# Design review: a minibinder for ribosomal protein uL11

The target is large ribosomal subunit protein uL11.

Target sequence: MAKKVTGQVKLQIAAGKATPAPPVGPALGQAQINIMEFCKQFNAKTASKDLEGFTIPVVITVYNDRSFTFVTKTPPASDLLRKAAGVAKGSGVPNKDKVGKVTEKQVVEIAKQKMPDLNAASVEAAINSIKGTARSMGIDIVP

Starting binder sequence: SRRRREMVELRAIMQFFQEVLEGIERGEGDEYIRMYIEWIRETENPRLRRLLRRLLRILRRVHRTGESISRYDDEWIEREMRDFQ

In silico complex, binder last:
Amino acid sequence: MAKKVTGQVKLQIAAGKATPAPPVGPALGQAQINIMEFCKQFNAKTASKDLEGFTIPVVITVYNDRSFTFVTKTPPASDLLRKAAGVAKGSGVPNKDKVGKVTEKQVVEIAKQKMPDLNAASVEAAINSIKGTARSMGIDIVP
Amino acid sequence: SRRRREMVELRAIMQFFQEVLEGIERGEGDEYIRMYIEWIRETENPRLRRLLRRLLRILRRVHRTGESISRYDDEWIEREMRDFQ
């Protein structure tokens, strides 16, 4: 066996904006992998305008030769729903209705975006999962 | 603890300092120095920010002059970490 997994680092990093500042640099330094190399690769992979403004979950696999691989995941469903509904986390959007609203089309689009990260058997199952999340957050689904 | 978290961050700073020096030798100095400056802006600990600023002056000199980086070896790094404490 040429490579053996020795560790895993899980982080959440703003798309396109990885820097060596905490928590990124210290976590990677403790794993003894090249900090700048990770930041360059993550920023290149997450440079899409579709990801702008989101915090991206990343799972970094560390190997015994101090090399690494990583996978990025789509933003959390709750973040996608909040953006679609115009509801800011921890603070209200100016709106007399205390409950945010999303359309069914927006739910379908979010479900399709989340499909790679959801272990759903179908698009319909993914849509139902997103609807469930919206309801638990107090977000209304409208036509 | 605060002291333990500070030491973990210090080690990352010195590791990244070495990475930047190597990047300068590869012709990537502008990108690496830009990243280092962003780190200074995001650092809350004033002692660590002061260290970062001092190291940045070294990085800029090396980048500007092309001087050898061989003096910034493991012994130099360990001495800097010891003096920080």

All structures and binding effects described here are computed predictions, not measurements.

## Round 1: Glu19→Leu

Glu19→Leu in the starting binder, the initial template: predicted to bind far more weakly. In the template, Glu19 on helix 1 lies against target Asn34 and Ile35 and hydrogen-bonds to the backbone of Ile35 and Met36. These last residues begin a target helix, where exposed backbone NH groups suit a carboxylate. Leucine cannot accept hydrogen bonds, which may explain why the variant has no reliable modelled pose.

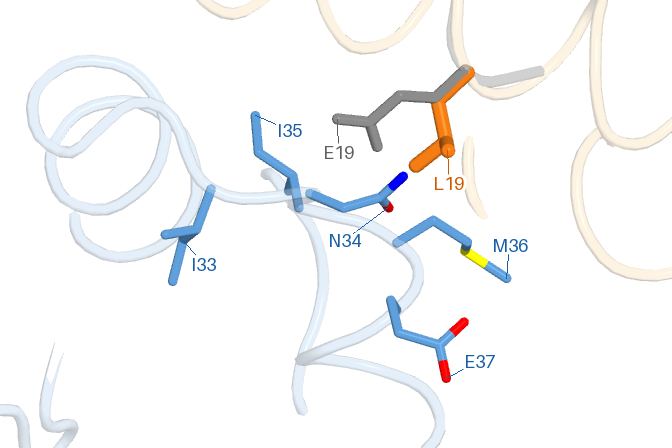
Glu19→Leu overlaid on the template's pose, with the old side chain in gray, the new one in orange, and target Ile33 through Glu37 in blue. Only one of the repeated predictions is pictured each time, with dashes for its possible hydrogen bonds; only those that persist from model to model count as bonds in the text.

## Round 2: Phe16→Leu and Glu19→Arg

With Phe16→Leu and Glu19→Arg, affinity is expected to fall sharply. Binder Phe16 sits against a nonpolar patch formed by target Pro20, Ile35 and Met36. Leucine keeps that character, but arginine brings a positive charge to a helix end that favors a negative one. The variant cannot be placed with confidence. Round 1 makes position 19 the likely cause, although the replacements are not separated here.

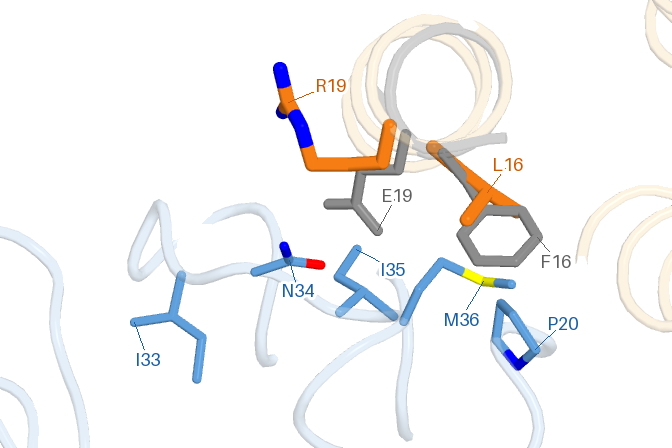
Phe16→Leu and Glu19→Arg beside target Pro20 and Ile33 through Met36.

## Round 3: Glu19→Asp and Tyr32→Phe

Within the binder, Glu19→Asp and Tyr32→Phe together decrease predicted affinity. Asp19 keeps the hydrogen bonds to the target backbone, but leans on target Met36 instead of Asn34 and Ile35. On helix 2, Phe32 touches target Met36 and Lys40, while binder Glu31 and Met35 lose Met36. The shorter acid may fit the helix end less well, but either replacement could be responsible. Neither is kept.

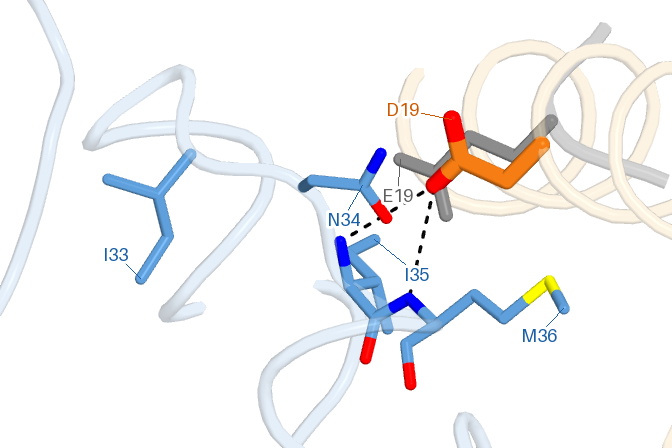
Glu19→Asp beside target Ile33 through Met36.

## Round 4: Glu9→Asp and Glu42→Phe

Introducing Glu9→Asp and Glu42→Phe greatly lowers predicted affinity. In the template, Glu9 rests on target Pro22 and Pro26, and Glu42 hydrogen-bonds to target Thr19 and touches Ala21. Aspartate has less reach, and phenylalanine puts a bulky ring in place of a hydrogen-bond acceptor. No dependable pose emerges to show which matters more, and the template stands.

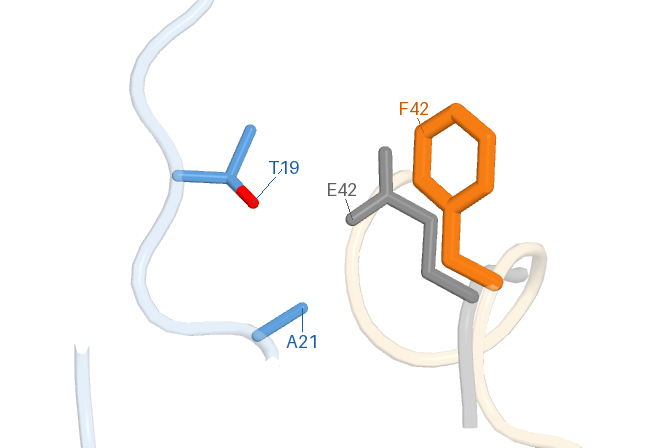
Glu42→Phe overlaid on the template's pose, near target Thr19 and Ala21.

## Round 5: Glu19→Val

Glu19→Val: predicted to be a much poorer binder. Valine is short, branched and nonpolar, so it offers nothing to the backbone NH groups of target Ile35 and Met36. The variant has no convincing placement, probably for the same reason as with leucine.

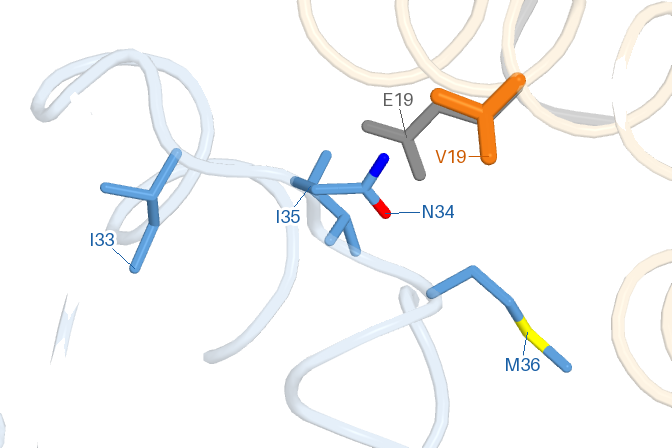
Glu19→Val overlaid on the template's pose, near target Ile33 through Met36.

## Round 6: Tyr32→Gly

With Tyr32→Gly, affinity is expected to increase. The binder's tyrosine lies against target Met36, which glycine only grazes. Binder Glu31 and Met35 also lose contact with Met36, while binder Ala12 gains target Gly25. Removing the ring may let the helices settle differently, but the same shifts accompany the decline in round 3, so the contacts do not explain the gain. This variant becomes the template.

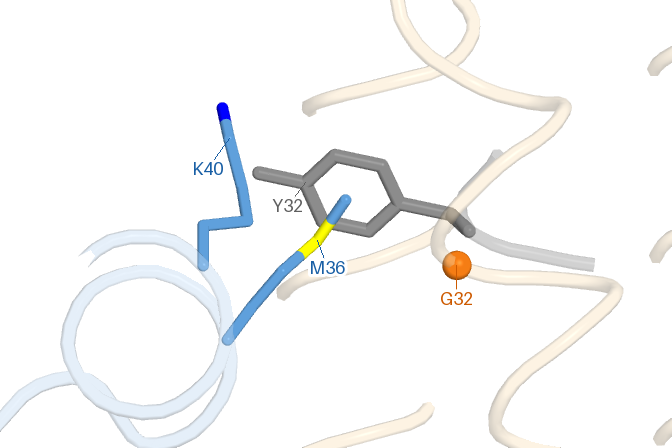
Tyr32→Gly beside target Met36 and Lys40.

## Round 7: Val8→Ile and Ala12→Pro

Within the new template, Val8→Ile and Ala12→Pro decrease modelled affinity. Binder Val8 touches target Pro26 and Gln30, whereas Ile8 finds no lasting partner. Pro12 keeps alanine's contacts with target Gly25 and Pro26, but binder Glu9 loses target Pro22 and binder Glu42 loses target Ala21. Proline may distort helix 1, though its effect is not isolated. Both replacements are dropped.

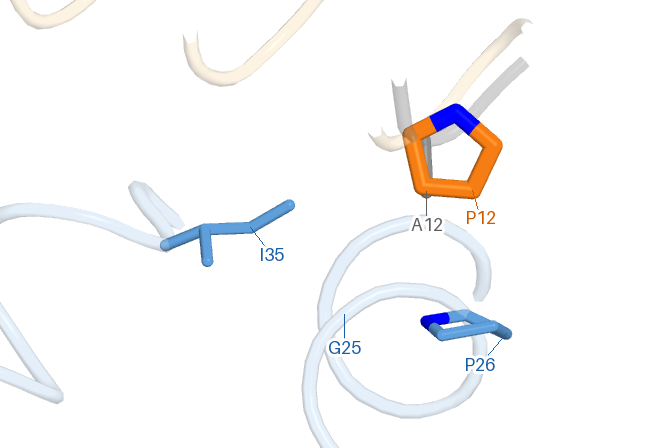
Ala12→Pro beside target Gly25, Pro26 and Ile35.

## Round 8: Glu19→Tyr

Introducing Glu19→Tyr lowers predicted affinity steeply, and the modelled complex becomes unreliable. Tyrosine can form hydrogen bonds, but a neutral hydroxyl on a large ring is presumably a poor substitute for a carboxylate against the backbone of target Ile35 and Met36.

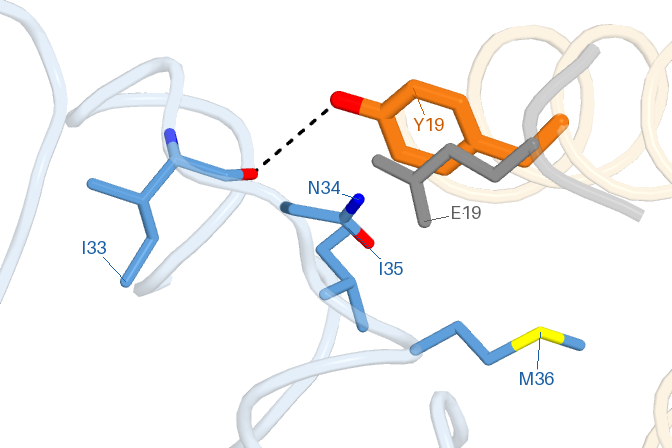
Glu19→Tyr beside target Ile33 through Met36.

## Round 9: Glu19→Met

Glu19→Met: computed to bind far less well, with no trustworthy pose. Methionine resembles glutamate in reach and flexibility but lacks its charged oxygens. This suggests that the binder needs the bonds to the target backbone, and that filling the space beside target Asn34 and Ile35 is not enough.

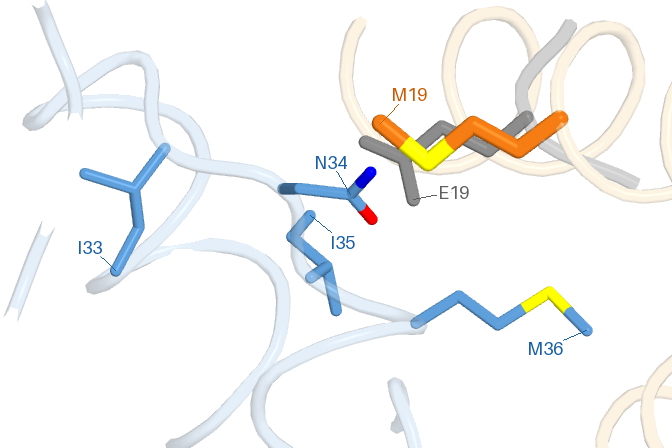
Glu19→Met beside target Ile33 through Met36.

## Round 10: Phe16→Val and Trp39→Tyr

With Phe16→Val and Trp39→Tyr, affinity is predicted to rise. Val16 still covers target Pro20, Ile35 and Met36. Tyr39 keeps target Pro20 and Ala21 but gives up tryptophan's contact with Pro22. Binder Glu19 and Val20 now press against target Met36, binder Met35 trades target Cys39 for Thr19, and binder Glu42 loses target Ala21.

The smaller side chains may let helix 1 approach the target more closely while preserving the nonpolar contacts. Neither replacement can be credited alone, and both join Gly32 in the template.

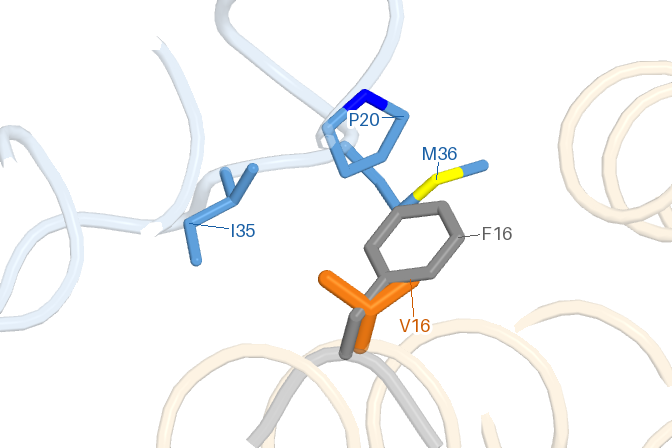
Phe16→Val beside target Pro20, Ile35 and Met36.

## Round 11: Gly32→Ala

Within this template, Gly32→Ala leaves predicted affinity about the same. Like glycine, alanine only brushes target Met36. Binder Met35 regains target Cys39, and the salt bridge from binder Glu28 to target Lys40 disappears, suggesting that this bridge is dispensable or its loss is offset. The template keeps Gly32.

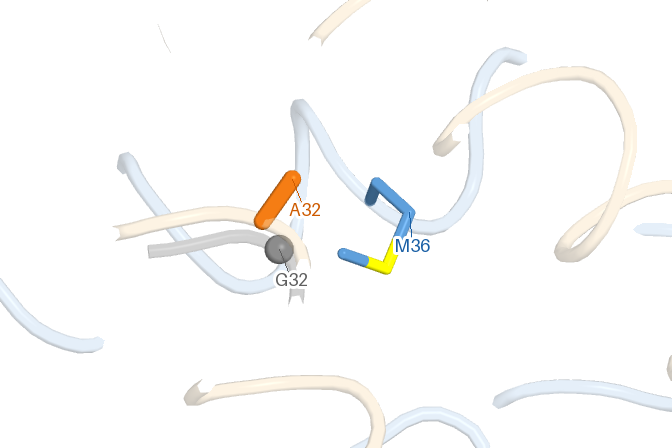
Gly32→Ala beside target Met36.

## Round 12: Val8→Tyr and Glu42→Asn

Introducing Val8→Tyr and Glu42→Asn roughly maintains computed affinity. Tyr8 keeps target Gln30 but loses Pro26. Asn42 gives up the hydrogen bond to target Thr19 and only skims that loop, while binder Glu31 gains a salt bridge to target Lys40. The bond to Thr19 therefore looks nonessential, although gains and losses may cancel. The template is unchanged.

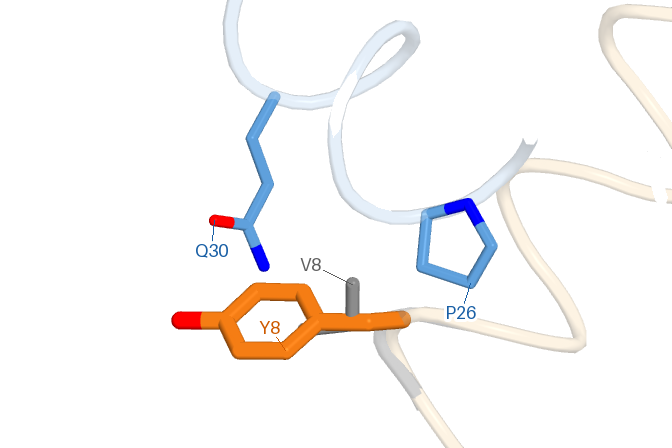
Val8→Tyr beside target Pro26 and Gln30.

## Round 13: Gly32→Tyr and Glu38→Thr

With Gly32→Tyr and Glu38→Thr, affinity is expected to stay about level. The restored tyrosine meets target Met36 and hydrogen-bonds to target Glu37, and Thr38 makes fuller contact with target Thr19 than glutamate does. Binder Glu31 and Met35 pick up target Lys40, but Met35 leaves target Thr19 and Pro20.

Given round 6, tyrosine might be expected to cost something. Thr38 may compensate, or the replacements from round 10 may have changed what position 32 tolerates. The pair is not carried forward.

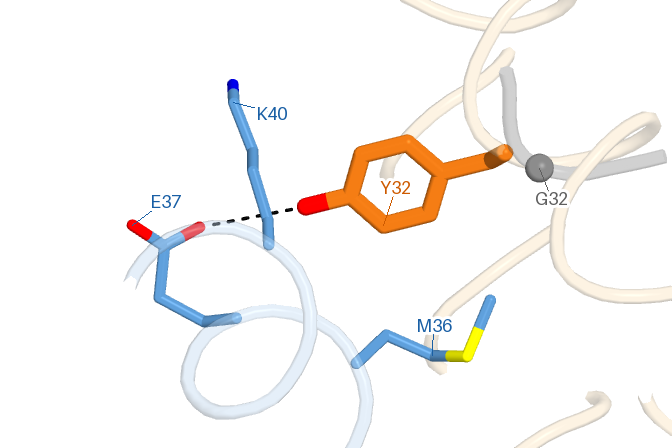
Gly32→Tyr beside target Met36, Glu37 and Lys40.

## Round 14: Gly32→Pro

Gly32→Pro: predicted to be a roughly neutral change. The contacts repeat those seen with alanine: position 32 stays at the fringe of target Met36, binder Met35 gains target Cys39, and binder Glu28 loses target Lys40. Proline may be tolerated because it falls early in helix 2, where its missing backbone NH matters less. Gly32 stays.

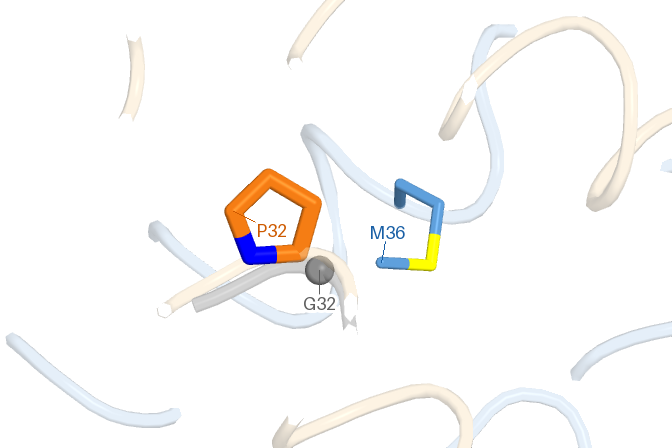
Gly32→Pro beside target Met36.

## Round 15: Glu9→Lys

Within the binder, Glu9→Lys makes little difference to predicted affinity. Lys9 keeps target Pro22 and loses Pro26. Tolerance of a charge reversal suggests that these prolines mainly meet the side chain's carbon stem. The template retains Glu9.

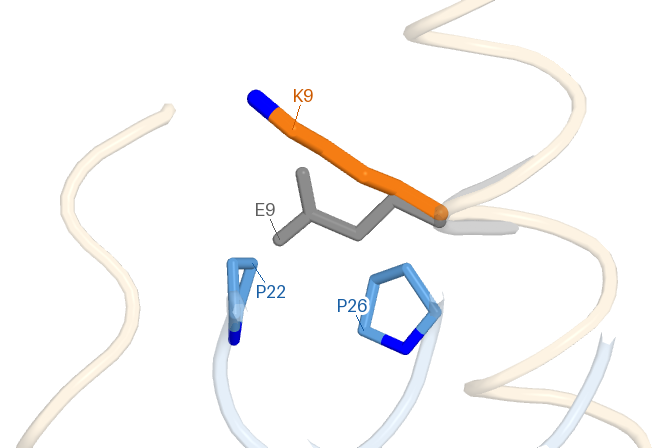
Glu9→Lys beside target Pro22 and Pro26.

## Round 16: Glu19→Pro and Tyr39→Arg

Introducing Glu19→Pro and Tyr39→Arg severely lowers predicted affinity and leaves the pose uncertain. Proline removes the carboxylate that engages target Ile35 and Met36, and may bend helix 1. Arginine replaces the ring lying against target Pro20 and Ala21 with a flexible, charged chain. Losing Glu19 could account for the whole drop, so little can be concluded about Arg39. Neither is kept.

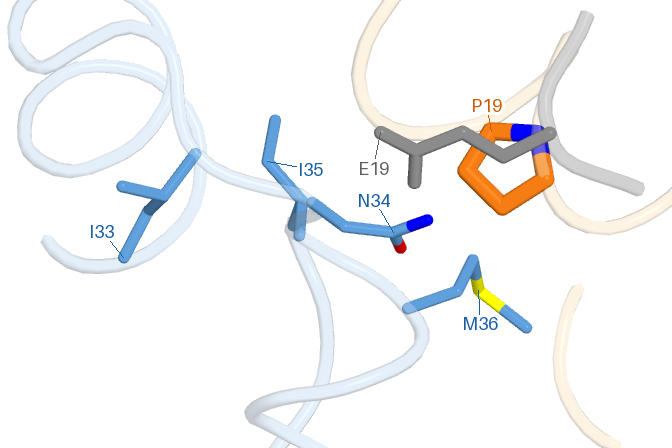
Glu19→Pro overlaid on the template's pose, near target Ile33 through Met36.

## The resulting design

The best design is the template from round 10, carrying Phe16→Val, Tyr32→Gly and Trp39→Tyr. It is predicted to bind far better than the starting design, and its interface is modelled with confidence.

Final binder sequence: SRRRREMVELRAIMQVFQEVLEGIERGEGDEGIRMYIEYIRETENPRLRRLLRRLLRILRRVHRTGESISRYDDEWIEREMRDFQ

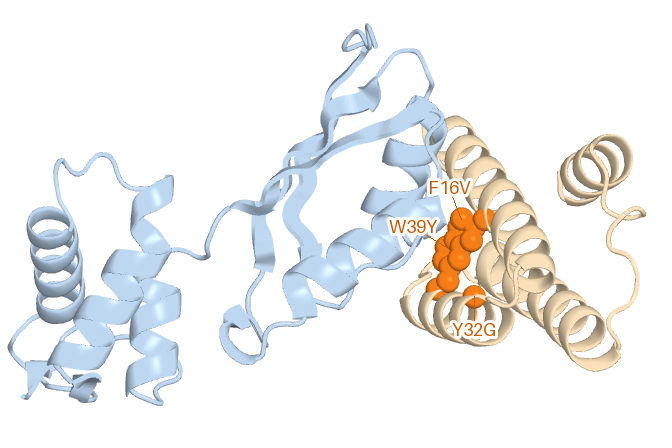
The whole final complex, with the target in pale blue, the binder in pale orange, and the side chains that differ from the start as orange spheres.

## What uL11 wants from a binder

Above all, the predictions favor glutamate at binder position 19, accepting hydrogen bonds from the backbone of target Ile35 and Met36. Of the alternatives tried, only aspartate preserves a pose, and it does so in a poorer design that also changes position 32. Nearby, binder Gln15 bonds to the backbone of target Ile33, though it is never varied.

Around this anchor, the predictions favor nonpolar contact without excess bulk. Binder Val16, Val20 and Met35 together cover target Pro20, Ile35 and Met36, while Tyr39 lays a ring against target Pro20 and Ala21. Val16 and Tyr39 are preferred as a pair over phenylalanine and tryptophan. The small binder Ala12 fits against target Gly25 and Pro26.

The rest looks more forgiving. Glycine improves on tyrosine at binder position 32 in the starting design, and alanine and proline later do about as well as glycine. Positions 8, 9, 38 and 42 each accept some change, and salt bridges to target Lys40 come and go with little predicted effect. The changes to avoid are any loss of the carboxylate at position 19, Ile8 combined with Pro12, and Asp9 combined with Phe42.